Q: An aspartate in a loop of the target, flanked by helical tyrosines and a glutamate, marks this site. The target is a Cro/C1-type HTH DNA-binding domain-containing protein from Parapedobacter koreensis, possibly just one domain of it.

Its sequence is: MIIIFFKSYFYGCDYRQMALKQETLTPLGYYLAKKPVSKSKLGRMTGITKDRVGNLCNNIKSKPTIEEVYLIGLAVDGTYEKLMEYLCDGIELRPESEWDVTNAKEDY

The starting nanobody is: QVQLQESGGGLVQPGGSLRLSCAASGFTLSNFPMGWFRQAPGKEREFVAASSSYYGSTNYADSVKGRFTISTDNAKNTVYLQMNSLNSGDTAVYYCAAGGGYFRPSRREERYQYWGQGTQVTVSS

Predicted starting complex, target first:
Amino acid sequence: MIIIFFKSYFYGCDYRQMALKQETLTPLGYYLAKKPVSKSKLGRMTGITKDRVGNLCNNIKSKPTIEEVYLIGLAVDGTYEKLMEYLCDGIELRPESEWDVTNAKEDY
Amino acid sequence: QVQLQESGGGLVQPGGSLRLSCAASGFTLSNFPMGWFRQAPGKEREFVAASSSYYGSTNYADSVKGRFTISTDNAKNTVYLQMNSLNSGDTAVYYCAAGGGYFRPSRREERYQYWGQGTQVTVSS
């Protein structure tokens, strides 16, 4: 079991902080932990440094750029769309009733 | 060890109200998305509601919007589902679920790693 967890995280993210008692993995971190691409190969494919990838996986304040999401998606899935959908899950537009300006007060 | 324990289920008349509780142990609820799912006999389990204290946001199935409210009490490490205006279509086993890390409230079951045993809600006249 522990060896299996290390292999999963070794491919993309640092395993040390997997447990739920600390919120140490970002959604990108969880995604990469399940992919069979090593940190070094990911770096060679994308040009994103190992330290930057590690930070994106373990630090919620580190936000990936659009280019980074695109490149990482290509590297691990052959397309960016799966990663984008994963990272954006739970994001919705505001209710359509709020789009209508017919009854709005004056604009700003 | 992570555990989720639902309570508050029971028999209620149409139009009535019920509040479900889910006590979490082994992790800090405020750091993880929490969800409610339900399964009626012979049907697939379906999303009901989810929240994340970290993102300050909630997500509801269309069939329950305006009738159900998810909330949390971080001091008690407990998530609630207030169910109002109940109808027979709400009869199901209700499950509490907890996700991993910094995820937003998700409708997808696969985002939730930990599940309670379920509590039965029956709406009948």

How do they meet?

A: Mainly through the binder's CDR3 loop. Its Tyr102, Phe103 and Arg104 pack against the target, Ser106, Arg108 and Arg111 converge on that aspartate, Asp89, and Arg107 pairs with target Glu92. All structures and binding effects here are computational predictions, not laboratory measurements. Numbering is sequential along each chain, and each mutant is compared with the template, the best design so far.

Q: Is Arg104Tyr deleterious to binding of the target?

A: Yes, it is predicted to be deleterious. In the template, Arg104 lies against the target's Gly90 and Ile91. The mutant has no reliable pose, so the tyrosine's contacts are unknown. Losing a positive charge near an acidic loop may matter in this background.

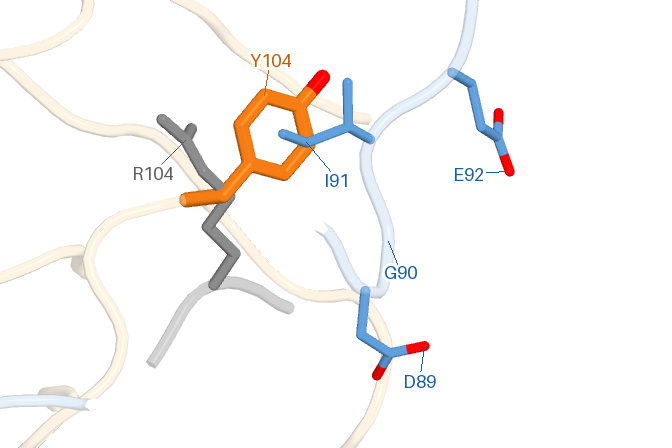
Arg104Tyr beside target Asp89, Gly90, Ile91 and Glu92, with the old side chain gray, the new one orange and target residues blue. Only one of the repeated predictions is pictured each time, with dashes for its possible hydrogen bonds; the description keeps to bonds found in a majority of the models.

Q: Does Pro105Gly, next door, hurt binding?

A: Yes, it is expected to hurt. Pro105 only grazes target Gly90, yet the mutant cannot be placed with confidence. Proline restricts the backbone and glycine frees it, so the cost may lie in the shape of CDR3.

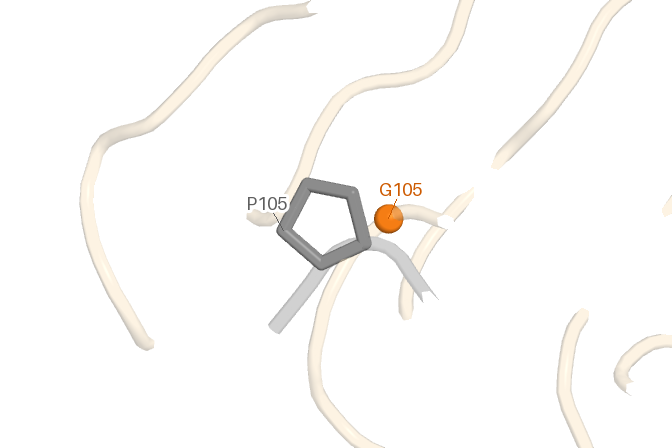
Pro105Gly, with no target residue close enough to be drawn.

Q: Do Tyr102Arg and Tyr114Met, both in CDR3, strengthen the hold on the target?

A: No, predicted binding gets weaker. Tyr102 rests on target Glu23, Thr24, Leu25 and Ile60, while Tyr114 has no steady contact. Losing the ring at 102 is the easier explanation, but the mutant's pose is uncertain and the mutations cannot be separated.

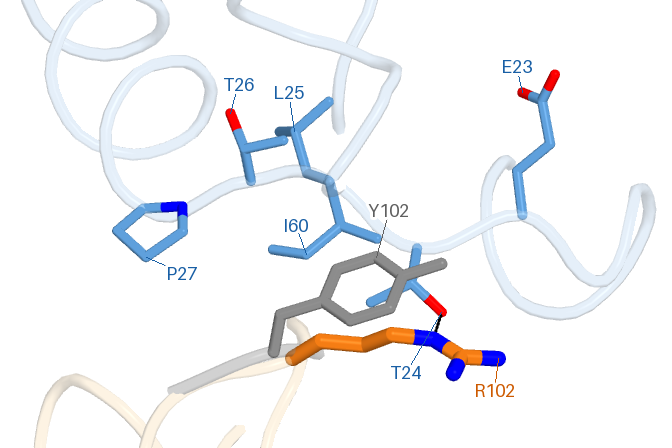
Tyr102Arg near target Glu23, Thr24, Leu25 and Ile60.

Q: Is Tyr102Met alone deleterious?

A: Yes, the prediction is unfavorable, and no clear pose emerges. Methionine is hydrophobic but flexible, and probably cannot replace a broad, rigid ring against the target's Leu25 and Ile60.

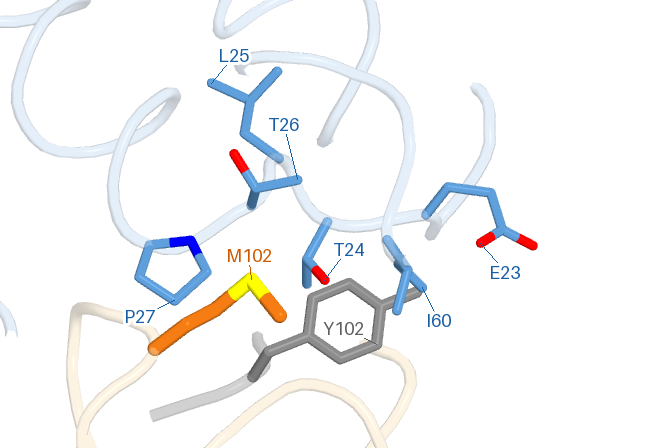
Tyr102Met near target Glu23, Thr24, Leu25 and Ile60.

Q: Does Tyr54Gln, in CDR2, hurt binding?

A: Yes, modelled binding suffers. Tyr54 only brushes target Ile60, and the mutant has no dependable pose. Glutamine is a poorer partner for a hydrophobic side chain, though so light a contact hardly explains the result.

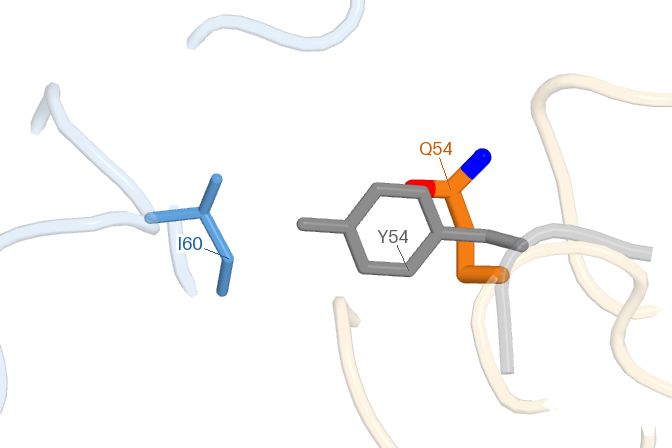
Tyr54Gln, laid onto the template's pose, near target Ile60.

Q: Do Asn59Leu in CDR2 and Gly101Pro in CDR3 strengthen the hold?

A: Yes, they are predicted to strengthen it, and this mutant becomes the template. Asn59 hardly reaches target Glu92, whereas leucine packs against it. Gly101 skims target Tyr30, whereas proline settles on target Glu23 and may stiffen the loop. The gain comes even though Tyr102 leaves the target's Thr24 and Leu25, and Arg111 loses its hydrogen bond to the backbone of target Tyr86. Neither mutation can be credited alone.

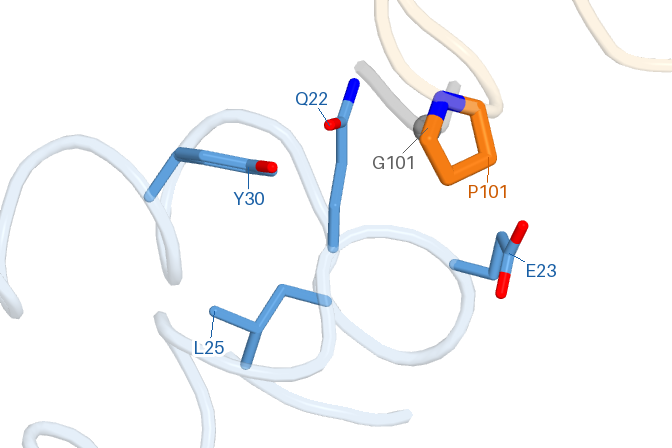
Gly101Pro near target Gln22, Glu23, Leu25 and Tyr30.

Q: Are Phe103Asn and Ser106Val deleterious?

A: Yes, strongly so in the prediction. Phe103 nestles against the target's helical Pro27, Tyr30 and Tyr86, and Ser106 hydrogen-bonds to target Asp89. Asparagine is small and polar for that hydrophobic patch, and valine has no hydroxyl to donate. Either could explain why the mutant lacks a convincing pose.

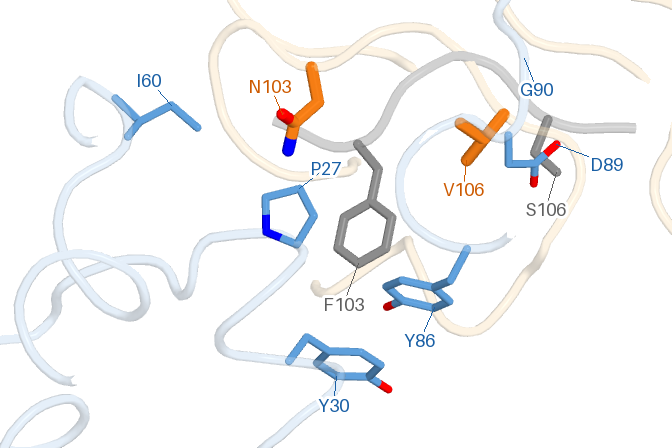
Phe103Asn and Ser106Val near target Pro27, Tyr30, Tyr86 and Asp89.

Q: Does Phe103Asn hurt binding when paired with Tyr102Trp?

A: Yes, computed binding falls a long way, again without a settled pose. Tryptophan keeps an aromatic ring where Tyr102 meets target Ile60, but the phenylalanine is still missing from its patch. That shared loss casts suspicion on Phe103Asn and leaves tryptophan's own effect unknown.

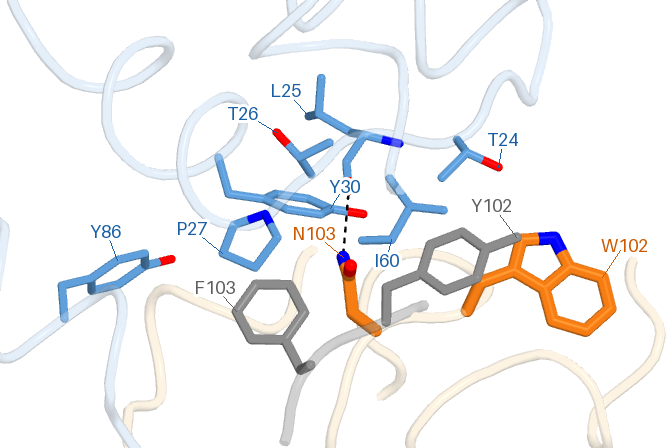
Phe103Asn and Tyr102Trp near target Pro27, Tyr30, Ile60 and Tyr86.

Q: Do Tyr102Pro and Arg107Gln strengthen the hold?

A: No, binding is predicted to weaken. Proline removes the ring that rests on target Ile60 and constrains the backbone, while neutral glutamine cannot keep Arg107's salt bridge to target Glu92. Both are plausible costs, though the mutant's placement is too uncertain to show them.

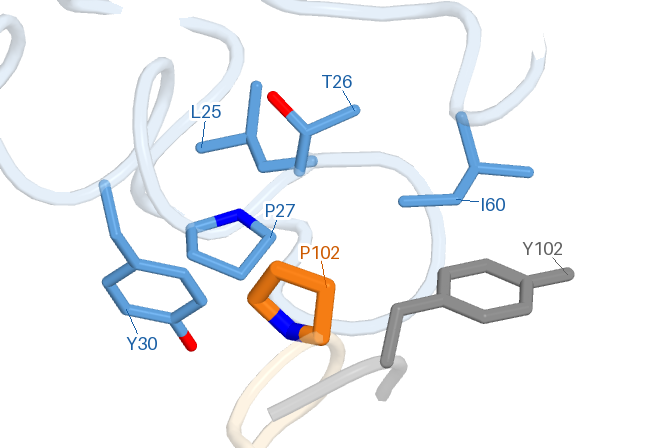
Tyr102Pro, laid onto the template's pose, near target Leu25, Pro27, Tyr30 and Ile60.

Q: Is Gly100Leu, in CDR3, deleterious?

A: No, it is predicted to be highly advantageous, and it joins the template. Gly100 has no steady contact, whereas leucine packs against target Tyr30, and the binder shifts its pose. A branched hydrocarbon suits an aromatic surface, so it probably extends the hydrophobic contact that Phe103 makes with the same tyrosine. Here the gain belongs to a single mutation.

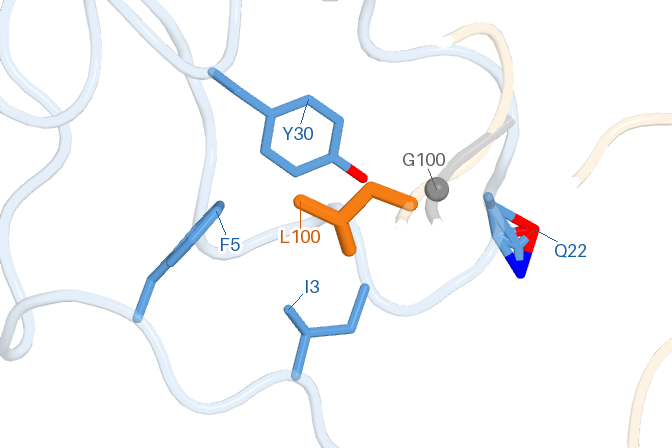
Gly100Leu near target Ile3, Phe5, Gln22 and Tyr30.

Q: Do Tyr54Arg and Arg107Lys hurt binding?

A: Yes, the model has them hurting it. Tyr54 now packs on target Ile60, which arginine only grazes, while lysine preserves the salt bridge to target Glu92. The pose moves, adding contacts from Leu59 to target Gly90 and Pro101 to target Thr24, plus a salt bridge from Arg108 to target Asp89. These do not compensate. The lost aromatic packing is the likelier cost, though lysine may contribute.

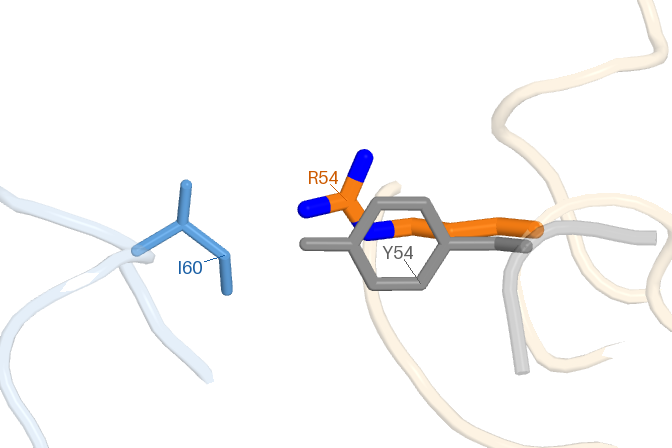
Tyr54Arg beside target Ile60.

Q: Does Pro101Gln strengthen the hold?

A: No, predicted binding stays roughly where it is, and the template keeps proline. In this template Pro101 just skims target Tyr30. Glutamine brushes the target from Gln22 to Leu25, and Arg111 gains packing on target Asp89. One light touch replacing another probably changes little.

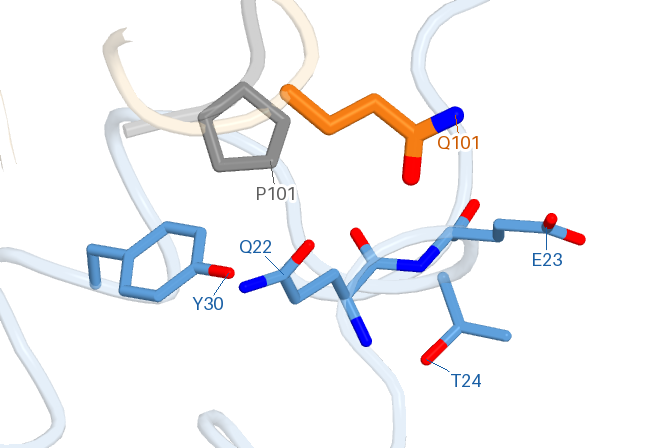
Pro101Gln near target Gln22, Glu23, Thr24 and Tyr30.

Q: Is Arg111Tyr deleterious?

A: Yes, the computed loss is large, and the mutant finds no reliable pose. Arg111, in CDR3, both packs against target Tyr86 and forms a salt bridge with target Asp89. Tyrosine could offer packing but no positive charge, which suggests that the charge pair is important.

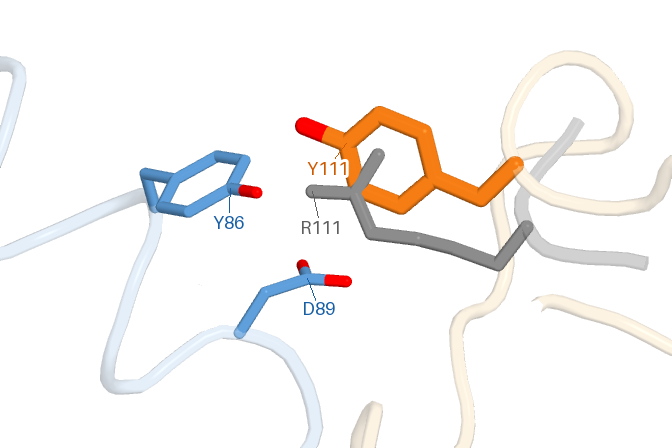
Arg111Tyr beside target Tyr86 and Asp89.

Q: Do Pro101Phe and Arg104Tyr hurt binding?

A: Yes, they are predicted to hurt it badly. Phenylalanine trades proline's light touch on target Tyr30 for packing on target Gln22 and Glu23. Tyr104 keeps arginine's contacts with target Gly90 and Ile91, and Arg111 adds packing on target Asp89. The contacts do not explain the loss. A bulky hydrophobic ring may suit those polar neighbors of position 101 poorly, but the pairing prevents a verdict.

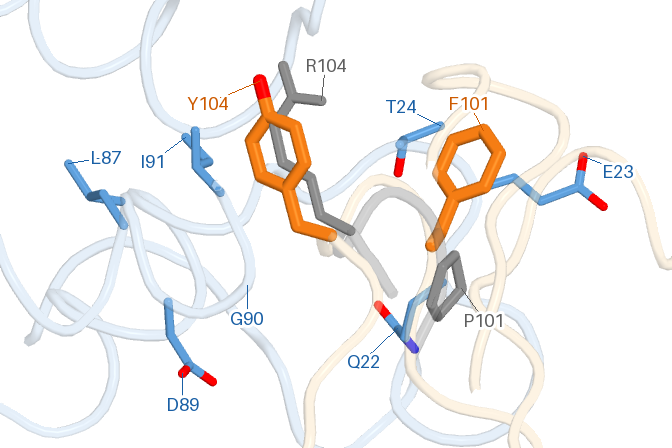
Arg104Tyr and Pro101Phe near target Gln22, Glu23, Gly90 and Ile91.

Q: Does Phe103Ile strengthen the hold?

A: No, predicted binding gets much weaker, and the pose becomes uncertain. Isoleucine is hydrophobic too, but shorter and branched near the backbone. Together with the asparagine mutants, this suggests that the target's Pro27, Tyr30 and Tyr86 need the reach and flat face of a ring.

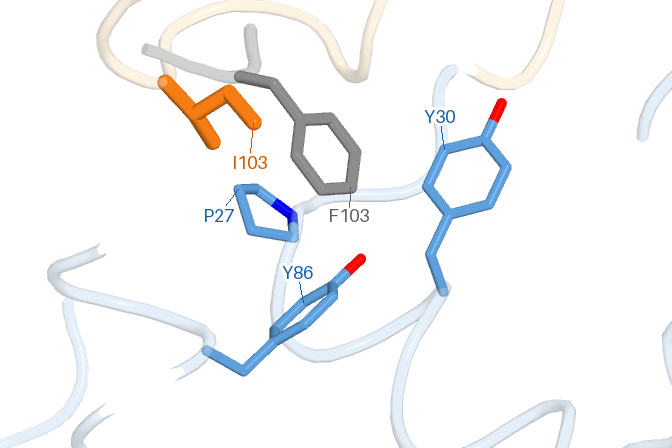
Phe103Ile near target Pro27, Tyr30 and Tyr86.

Q: Are Tyr102Leu and Ser106Asn deleterious?

A: Yes, severely, according to the prediction. Tyr102 lies on target Glu23 and Ile60, whereas leucine keeps Ile60 and exchanges Glu23 for Thr26 and Pro27. Asparagine retains serine's hydrogen bond to target Asp89, but Arg111 stops packing on target Tyr86. The missing ring or the larger residue at 106 may disturb the loop's fit, even with much of the contact preserved.

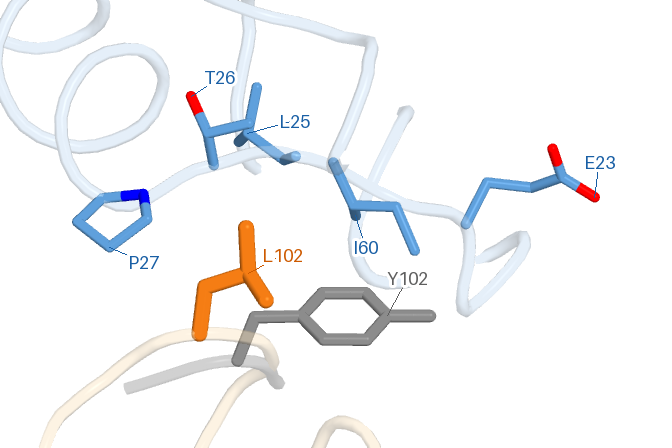
Tyr102Leu near target Glu23, Thr26, Pro27 and Ile60.

Q: Do Leu59Asn and Arg104Tyr hurt binding?

A: No, they are predicted to help, and both enter the template. The restored Asn59 packs on target Glu92 as leucine does, and adds a hydrogen bond to the backbone of target Gly90, which leucine's side chain cannot make. Tyr104 covers target Gly90 and Ile91 as arginine does, and the pose shifts. Since Arg104Tyr fares worse alone in the starting design and alongside Pro101Phe, its value may depend on its surroundings, or Asn59 may supply the gain.

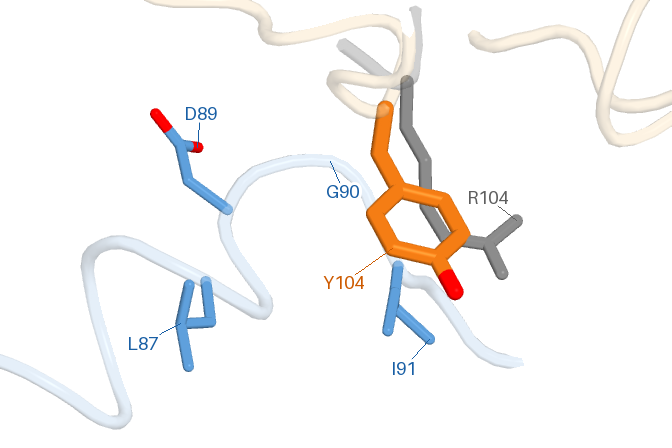
Arg104Tyr near target Leu87, Asp89, Gly90 and Ile91.

Q: Which design is best overall?

A: This template, which carries Gly100Leu, Gly101Pro and Arg104Tyr, with position 59 back to asparagine. It has a confidently modelled interface and is predicted to bind far better than the start.

Its sequence is: QVQLQESGGGLVQPGGSLRLSCAASGFTLSNFPMGWFRQAPGKEREFVAASSSYYGSTNYADSVKGRFTISTDNAKNTVYLQMNSLNSGDTAVYYCAAGLPYFYPSRREERYQYWGQGTQVTVSS

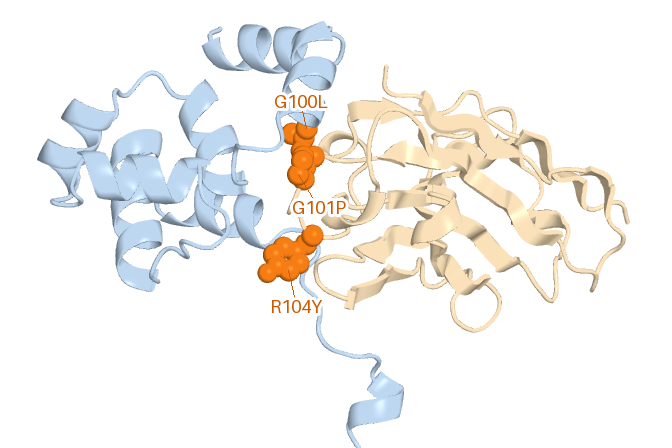
The final complex, with the target pale blue, the binder pale orange and side chains that differ from the start as orange spheres.

Q: What does this target want from a binder?

A: The predictions favor hydrophobic cover for the target's Pro27, Tyr30 and Tyr86, with phenylalanine at binder position 103 and leucine at 100. They also favor tyrosines at 102 and 54 against target Ile60. At the target's acidic loop, they favor Arg111 and a hydrogen-bond donor such as Ser106 at Asp89, and a positive charge at 107 for Glu92, although only Arg111 is changed on its own.

Around that core, Asn59 reaches the backbone of target Gly90, Phe32 lies on target Glu23, and Tyr114 rests on target Arg16 and Leu20. Position 101 accepts proline or glutamine, while tyrosine at 104 is favored only in context.

The predictions argue against giving up the rings at 102 and 103, removing the charge at 111, putting polar side chains at 54 or loosening Pro105 to glycine. They also caution against counting on extra contacts, since several mutants gain them and still have weaker modelled binding.